Student: The target is DNA polymerase subunit beta from a Gammaproteobacteria bacterium, possibly just one domain of it: MNHKIMQSIAKLLNKLTLKASQIDDIEVMWLYGSQAKGTAHSESDIDLAIAFKNFTLSEIDRKLRPQELSLIWSEQLNLSDGKLSIIDINTVPVYLAFNVVEYGNVIYSNNNAREFKEIQRIYSQYEFEMIEYKV
The starting design is a 69-residue minibinder: MESPEEKILIAAAELLEALIEVLRAILASGENGPEAEEISELLTRVKVVLGQVKRDIKFIREYREFRQQ

Computed backbone of the complex, before any changes:
């Protein structure tokens, strides 16, 4: 990977972690996908997963929250459509959550207890699903 | 192969994309008067919903591929 491209992505990730630190509703943020695996190129997406703090929102508002944040951050950082993708670690299928915690990297945390709790939950749920499908 | 749930979501995405085009055209016309802000807020909300619909389609496809491996 080109050294200038790697430094440009690192600078963008630093801006994203700063923005995450300014939002009380964000407790943990992971980088996953091609950027975390080291297979990214200059046109690759930035895939983020978030453990959100507020569970008292309506189900529809919780479901839409990651896309709302993605739109806000993309506008603030002048990112093209589709460049930034944000998911809620608590609302996605277990196979995706597992990929996040297994192959991704925590790039921001404001609550280490929450971070470990989500990792433990996801491994347990993944193991349970693998047992169900090994029949 | 596309599931019935996936087909419904794809159709919803197409309708939302069409709605976005209409709302953009209305805003671009400059004939909105006092409702321009409300139309702009609706456009933003429709974009958010479309983003989530596209993600749900992606989840269905990725889960199908995962199960087949």
């Amino acid at each position: 990977m080109n050294h200038k491209i790697m430094q440009s992505i690192a600078k963008l990730l630093n801006k994203l972690t700063l923005k995450a630190s300014q939002i009380d509703d964000i407790e943990v943020m992971w980088l996953y996908g091609s950027q975390a695996k080291g297979t990214a190129h200059s046109e690759s997406d930035i895939d983020l997963a978030i453990a959100f703090k507020n569970f008292t929102l309506s189900e529809i508002d919780r479901k839409l929250r990651p896309q709302e944040l993605s739109l806000i951050w993309s506008e603030q950082l002048n990112l093209s459509d589709g460049k930034l993708s944000i998911i809620d670690i608590n609302t996605v299928p277990v196979y995706l959550a597992f990929n996040v915690v297994e192959y991704g990297n925590v790039i921001y945390s404001n609550n280490n207890a929450r971070e470990f709790k989500e990792i433990q939950r996801i491994y347990s749920q993944y193991e349970f699903e693998m047992i169900e499908y090994k029949v | 192969m596309e599931s019935p749930e996936e087909k419904i979501l794809i159709a919803a995405a197409e309708l939302l994309e069409a709605l976005i085009e209409v709302l953009r055209a209305i805003l671009a016309s400059g004939e909105n008067g006092p409702e321009a802000e409300e139309i702009s807020e609706l456009l933003t909300r429709v974009k958010v919903v479309l983003g989530q619909v596209k993600r749900d389609i992606k989840f269905i496809r990725e889960y199908r591929e995962f199960r087949q491996q």
Which part of the target is in play?

Tutor: A mixed surface. Target helices supply Lys63, Leu64, Gln67, Glu68, Ser70, Leu71, Ser74, Tyr95, Leu96, Tyr126, Glu129, Met130 and Tyr133. Strands add Asp47, Leu84, Ser85 and Ile87, and loops add Tyr32, Asp81, Val92, Pro93 and Lys134. So there are greasy, aromatic and charged patches side by side. Every structure and every verdict here is a computed prediction, not a measurement. "The reference" means the best design so far.

Student: The first mutant pairs Phe59Ile with Phe66Trp, both in the binder's second helix. What happens?

Tutor: The pair is predicted to be beneficial, so both mutations enter the reference. The starting design has no reliably placed interface, so there are no old contacts to compare. Now the binder's Ile59 rests against target Pro93 and Leu96, and its backbone hydrogen-bonds to Tyr95. Trp66 covers Tyr95 and Met130. A plausible reason is that greasy and aromatic side chains suit this patch, but the two mutations are not separated.

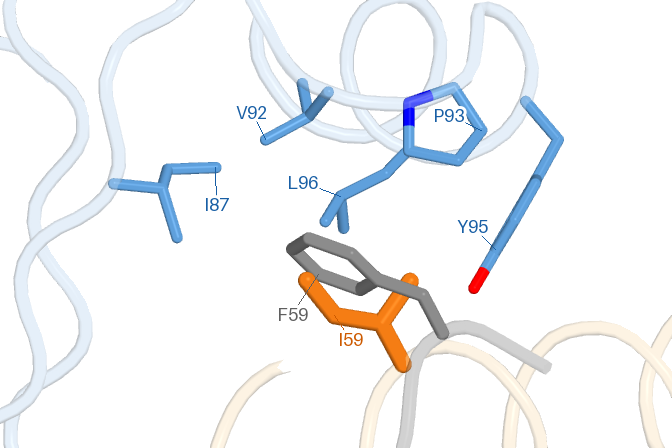
Phe59Ile, with the old side chain in gray, the new one in orange and target residues Ile87, Val92, Pro93, Tyr95 and Leu96 in blue. In every panel, a dashed line is a polar contact in that particular model; the text counts only contacts that most of the models share.

Student: Next, Val48Glu with Ile59Leu, again in helix 2?

Tutor: This mutant is predicted to be strongly deleterious, and the reference stays put. Val48 had been nestled against target Leu64, Gln67 and Glu68, and Ile59 held Pro93, Leu96 and Tyr95. In the mutant, neither residue has a dependable placement. Putting a negative glutamate near the target's Glu68 probably hurts, though the share due to Ile59Leu is unknown.

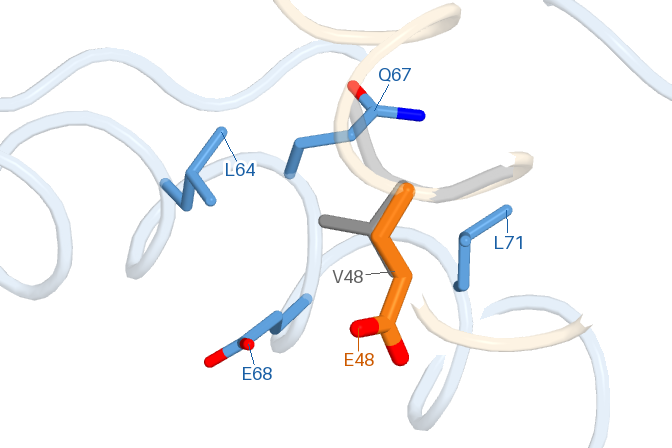
Val48Glu, laid onto the earlier design's pose, with target residues Leu64, Gln67, Glu68 and Leu71.

Student: What about Tyr63Phe together with Trp66Lys, further along that helix?

Tutor: Strongly negative is the predicted effect, so neither mutation is kept. In the reference, Tyr63 lies on target Tyr95 and its backbone hydrogen-bonds to the same residue, while Trp66 covers Tyr95 and Met130. The mutant loses any trustworthy placement of both. Swapping a broad aromatic for a charged lysine plausibly costs the greasy contact, but the pair leaves the blame unassigned.

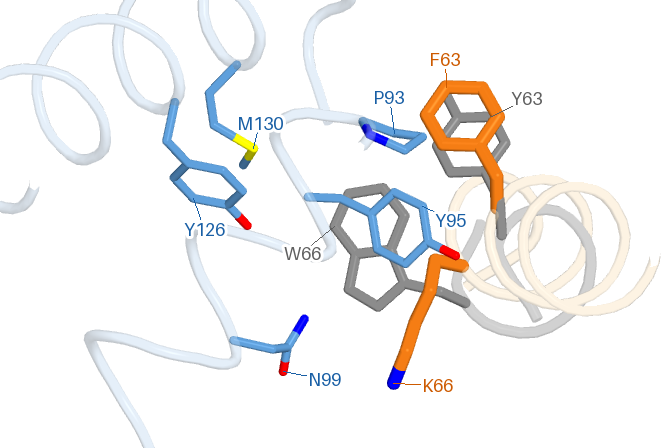
Trp66Lys and Tyr63Phe, with target residues Pro93, Tyr95, Asn99, Tyr126 and Met130.

Student: Now a single mutation, Gly51Arg, in the earlier part of helix 2?

Tutor: It is predicted to be beneficial and joins the reference. Gly51 has only a marginal contact with target Gln67. Arg51 reaches Gln67, Ser70 and Leu71, hydrogen-bonds to Ser70 and to the backbone of Leu84, and forms a salt bridge with Asp81. The binder's neighboring Gln52 also gains packing and a hydrogen bond with Gln67. The likely reason is that a long, positive side chain suits polar groups and an acidic residue.

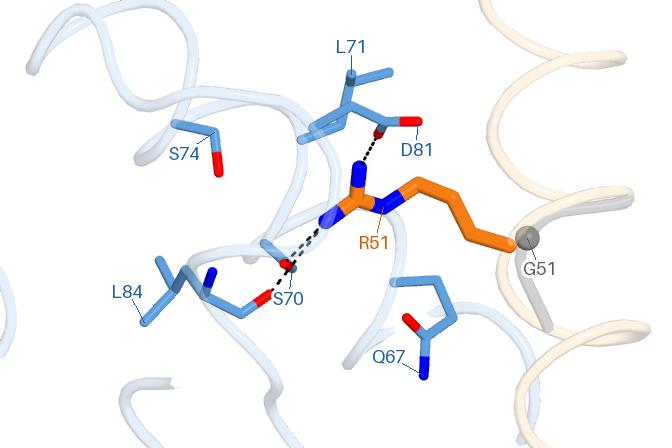
Gly51Arg, with target residues Gln67, Ser70, Leu71, Ser74, Asp81 and Leu84.

Student: And Gln52Tyr, right beside it?

Tutor: The mutation is predicted to be deleterious, so Gln52 remains. Gln52 sits against target Lys63, Leu64 and Gln67 and hydrogen-bonds to Gln67. Tyr52 keeps Lys63 and Leu64 but loses Gln67 altogether. Glutamine's polar amide seems a better match for another glutamine than an aromatic ring is.

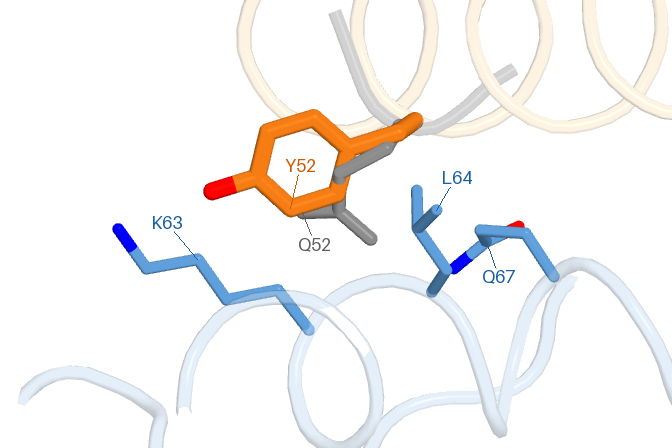
Gln52Tyr, with target residues Lys63, Leu64 and Gln67.

Student: Then Tyr63Lys, on its own?

Tutor: Its predicted effect is neutral, and the reference is unchanged. Lys63 still lies against target Tyr95, and its backbone still makes the hydrogen bond there. The binder's Val49 loses its contact with Leu64, without a visible penalty. Perhaps lysine's long carbon chain is enough to stand in for the tyrosine ring.

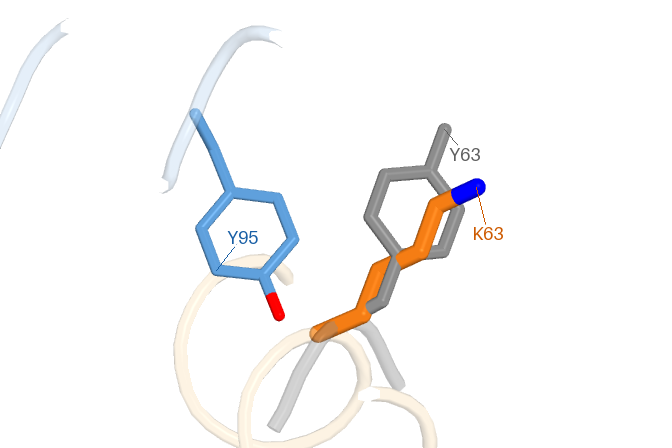
Tyr63Lys, with target residue Tyr95.

Student: How does Val22Leu in helix 1 do when combined with Gln52Tyr?

Tutor: The combination is predicted to be deleterious and is dropped. Residue 22 has no steady target contact before or after. Tyr52 this time keeps its packing on target Lys63, Leu64 and Gln67, yet still lacks the hydrogen bond to Gln67. New contacts from the binder's Lys47 to Leu71 and Lys58 to Asp47 do not rescue it. Gln52Tyr is already unfavorable alone, so it probably accounts for much of this; Val22Leu is not isolated.

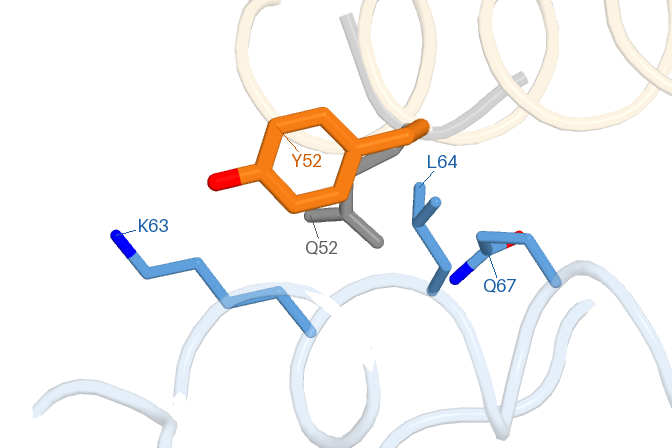
Gln52Tyr in the mutant that also carries Val22Leu, with target residues Lys63, Leu64 and Gln67.

Student: Suppose Arg51Val and Tyr63Gln come together?

Tutor: The predicted effect is negative, so the reference keeps Arg51 and Tyr63. Val51 touches only target Gln67, giving up Ser70, Leu71, Asp81 and Leu84. Gln63 lies against Pro93 and Tyr95 but loses the backbone hydrogen bond to Tyr95. Trp66 picks up Tyr126 and Glu129, which is not enough. Valine is short and uncharged, so it cannot replace arginine's polar contacts; how much Tyr63Gln adds is unclear.

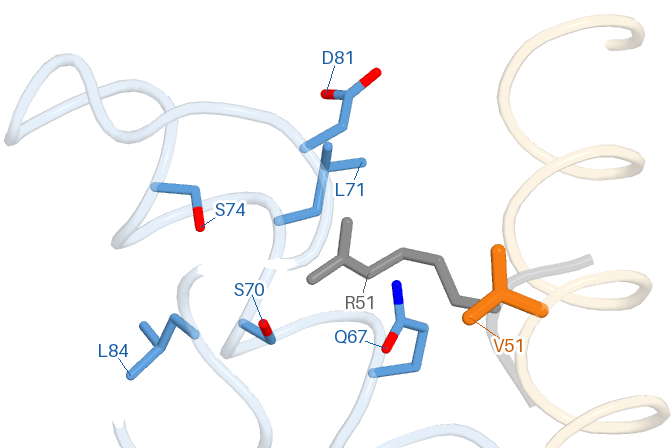
Arg51Val, with target residues Gln67, Ser70, Leu71, Ser74, Asp81 and Leu84.

Student: Ile59Val plus Arg67Phe, the latter near the end of helix 2?

Tutor: Predicted to be deleterious, so neither is carried forward. Val59 keeps target Pro93 and the backbone hydrogen bond to Tyr95 but loses Leu96. Phe67 keeps Arg67's packing and backbone hydrogen bond with Tyr133 and adds Met130, while Trp66 gains Tyr126. Despite those gains the mutant falls behind. Valine's smaller side chain may be the cause, but this pair cannot prove it.

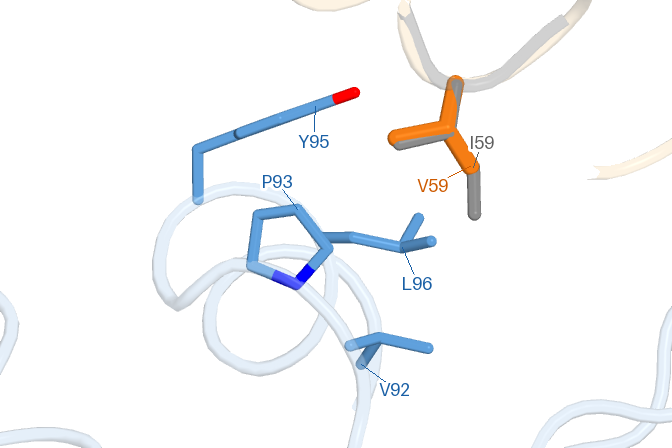
Ile59Val in the mutant that also carries Arg67Phe, with target residues Val92, Pro93, Tyr95 and Leu96.

Student: What do Val49Ala and Arg67Ala do as a pair?

Tutor: They are predicted to be strongly deleterious, and the reference holds. Val49's packing on target Leu64 dwindles to a graze, and so does residue 67's contact with Tyr133, whose backbone hydrogen bond also goes. Gln52 loses its hydrogen bond to Gln67 as well. Alanine is probably too small to fill either spot, though the damage cannot be divided between them.

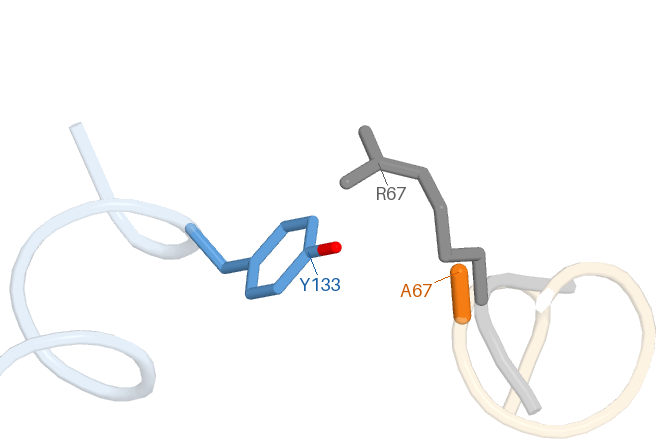
Arg67Ala, with target residue Tyr133.

Student: And Ile59Val by itself?

Tutor: Alone, it is predicted to be deleterious, so Ile59 stays. Val59 again keeps target Pro93 and the backbone hydrogen bond to Tyr95 while losing Leu96, and Gln52 loses its hydrogen bond to Gln67. This single mutation shows that Ile59Val is unfavorable without Arg67Phe. The missing carbon of valine is the likely reason.

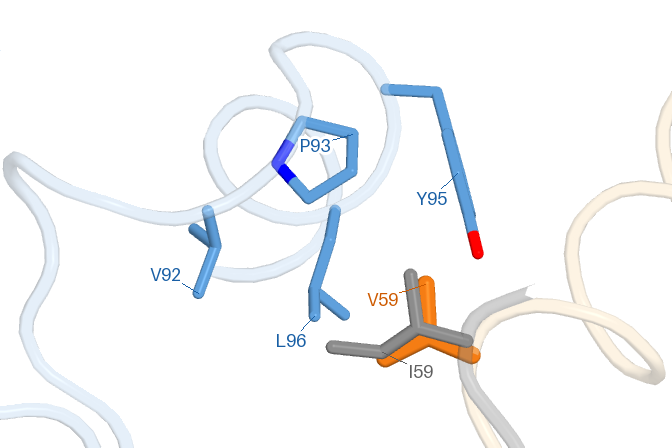
Ile59Val as a single mutation, with target residues Val92, Pro93, Tyr95 and Leu96.

Student: Arg51Gly with Trp66Phe?

Tutor: This mutant carries a negative predicted effect and is set aside. Gly51 retains only a slight touch on target Gln67, and Gln52's hydrogen bond to Gln67 disappears. Phe66 still covers Tyr95 and Met130, as Trp66 does. Arg51Gly reverses a mutation that was favorable alone, so the missing side chain likely explains at least part of the loss. Trp66Phe's share is open.

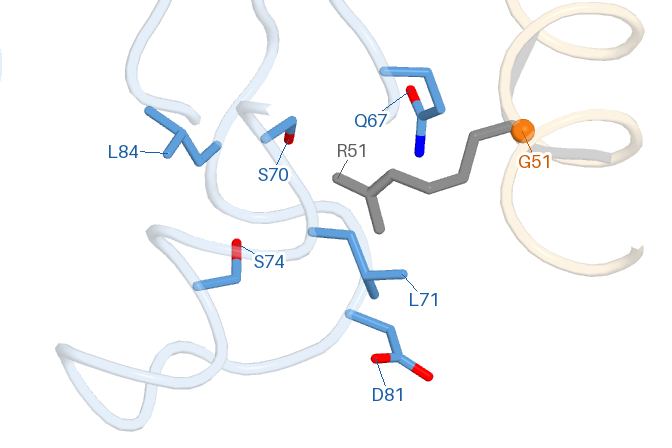
Arg51Gly, with target residues Gln67, Ser70, Leu71, Ser74, Asp81 and Leu84.

Student: Next come Tyr63Asp and Arg67Gln.

Tutor: Deleterious, by prediction, so both original residues stay. Asp63 still lies against target Tyr95 but without the backbone hydrogen bond, and Gln67 hardly meets Tyr133, where Arg67 had packing and a backbone hydrogen bond. Both replacements are shorter, which may explain the thinner contact, but the two effects are not separated.

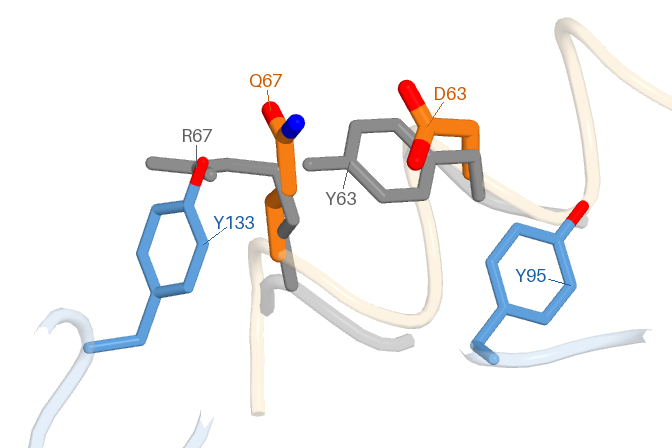
Tyr63Asp and Arg67Gln, with target residues Tyr95 and Tyr133.

Student: Glu17Asp in helix 1, with Glu62Gly in helix 2?

Tutor: The pair is predicted to be beneficial, and both mutations join the reference. Residue 17 has no steady target contact either way. Glu62 gives up its packing on target Tyr95, leaving Gly62 only a trace of contact, yet Trp66 gains packing and a hydrogen bond with Tyr126. Removing glutamate's bulk may give Trp66 more freedom, but the contacts do not settle the matter or divide the credit.

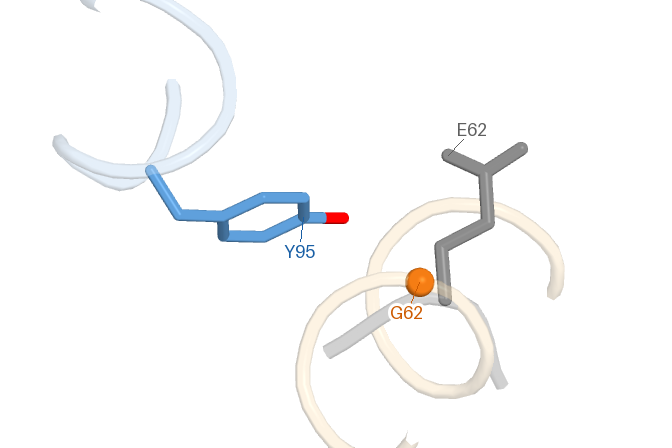
Glu62Gly, with target residue Tyr95.

Student: On this new reference, Arg51Ala with Trp66Phe?

Tutor: Strongly deleterious is the prediction, so the reference is unchanged. Ala51 keeps only target Gln67, losing Ser70, Leu71 and the backbone of Leu84. Phe66 holds Tyr95 and Tyr126 and gains Met130, but loses Lys134 and both hydrogen bonds, to Tyr126 and Lys134. Gln52's bond to Gln67 goes too, and new salt bridges from the binder's Arg45 to Asp61 and Glu68 do not compensate. Alanine's short, nonpolar side chain likely contributes; the split with Trp66Phe is unknown.

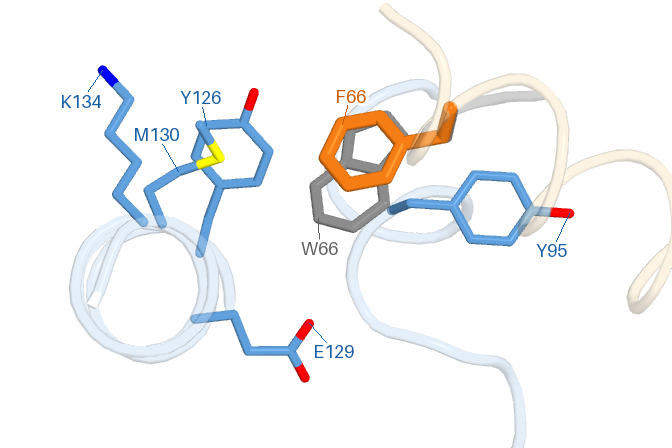
Trp66Phe, with target residues Tyr95, Tyr126, Glu129, Met130 and Lys134.

Student: And Gln52Tyr, tried on this reference?

Tutor: It is predicted to be deleterious here as well, and Gln52 stays. Tyr52 keeps target Lys63 and Leu64 but loses Gln67 and its hydrogen bond. The binder's Asp56 drops its salt bridge with Lys63, while Lys58 gains one with Asp45. The same polar mismatch is the likely reason.

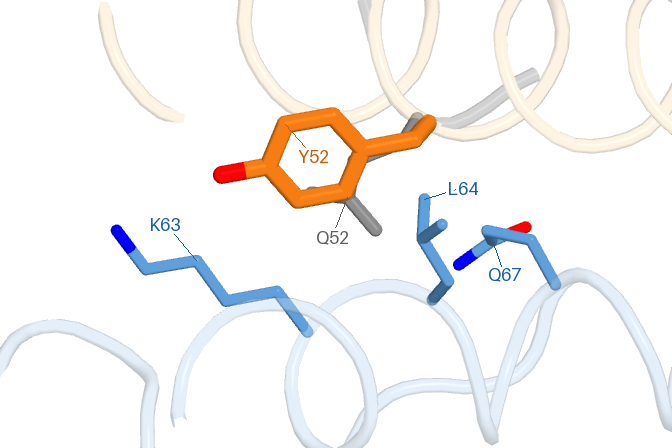
Gln52Tyr on the updated reference, with target residues Lys63, Leu64 and Gln67.

Student: Which design ends up best, and what does this target want?

Tutor: The best is the reference with Glu17Asp, Gly51Arg, Phe59Ile, Glu62Gly and Phe66Trp, predicted to be far better than the start: MESPEEKILIAAAELLDALIEVLRAILASGENGPEAEEISELLTRVKVVLRQVKRDIKIIRGYREWRQQ

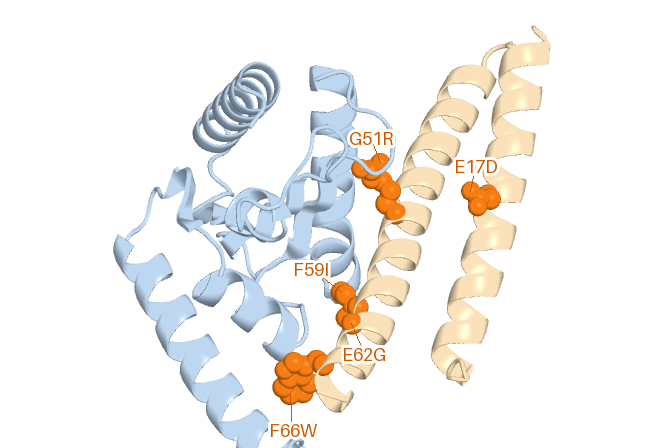
The whole final complex, with the target pale blue, the binder pale orange and the side chains that differ from the start as orange spheres.

The predictions favor a second helix that matches each patch in turn. The clearest lessons come from single mutations. Position 51 wants a long, positive arginine for Ser70 and the Leu84 backbone; glycine is worse, and valine and alanine appear only in losing pairs. Position 52 wants glutamine for Gln67, not tyrosine. Position 59 wants isoleucine against Pro93 and Leu96, since valine falls short.

Other lessons are less certain. Positions 48 and 49 seem to want valine near Leu64, avoiding glutamate at 48 and alanine at 49, but both were tested only in pairs. Position 66 appears to favor tryptophan beside Tyr95 and Tyr126; lysine and phenylalanine lost only in company. Position 63 tolerates tyrosine or lysine, provided the backbone bond to Tyr95 survives. At 67, arginine has not been bettered, though no replacement was tried alone. Arg55, near Ser85 and Ile87, and Asp56, paired with Lys63, contribute modeled contacts but were never mutated.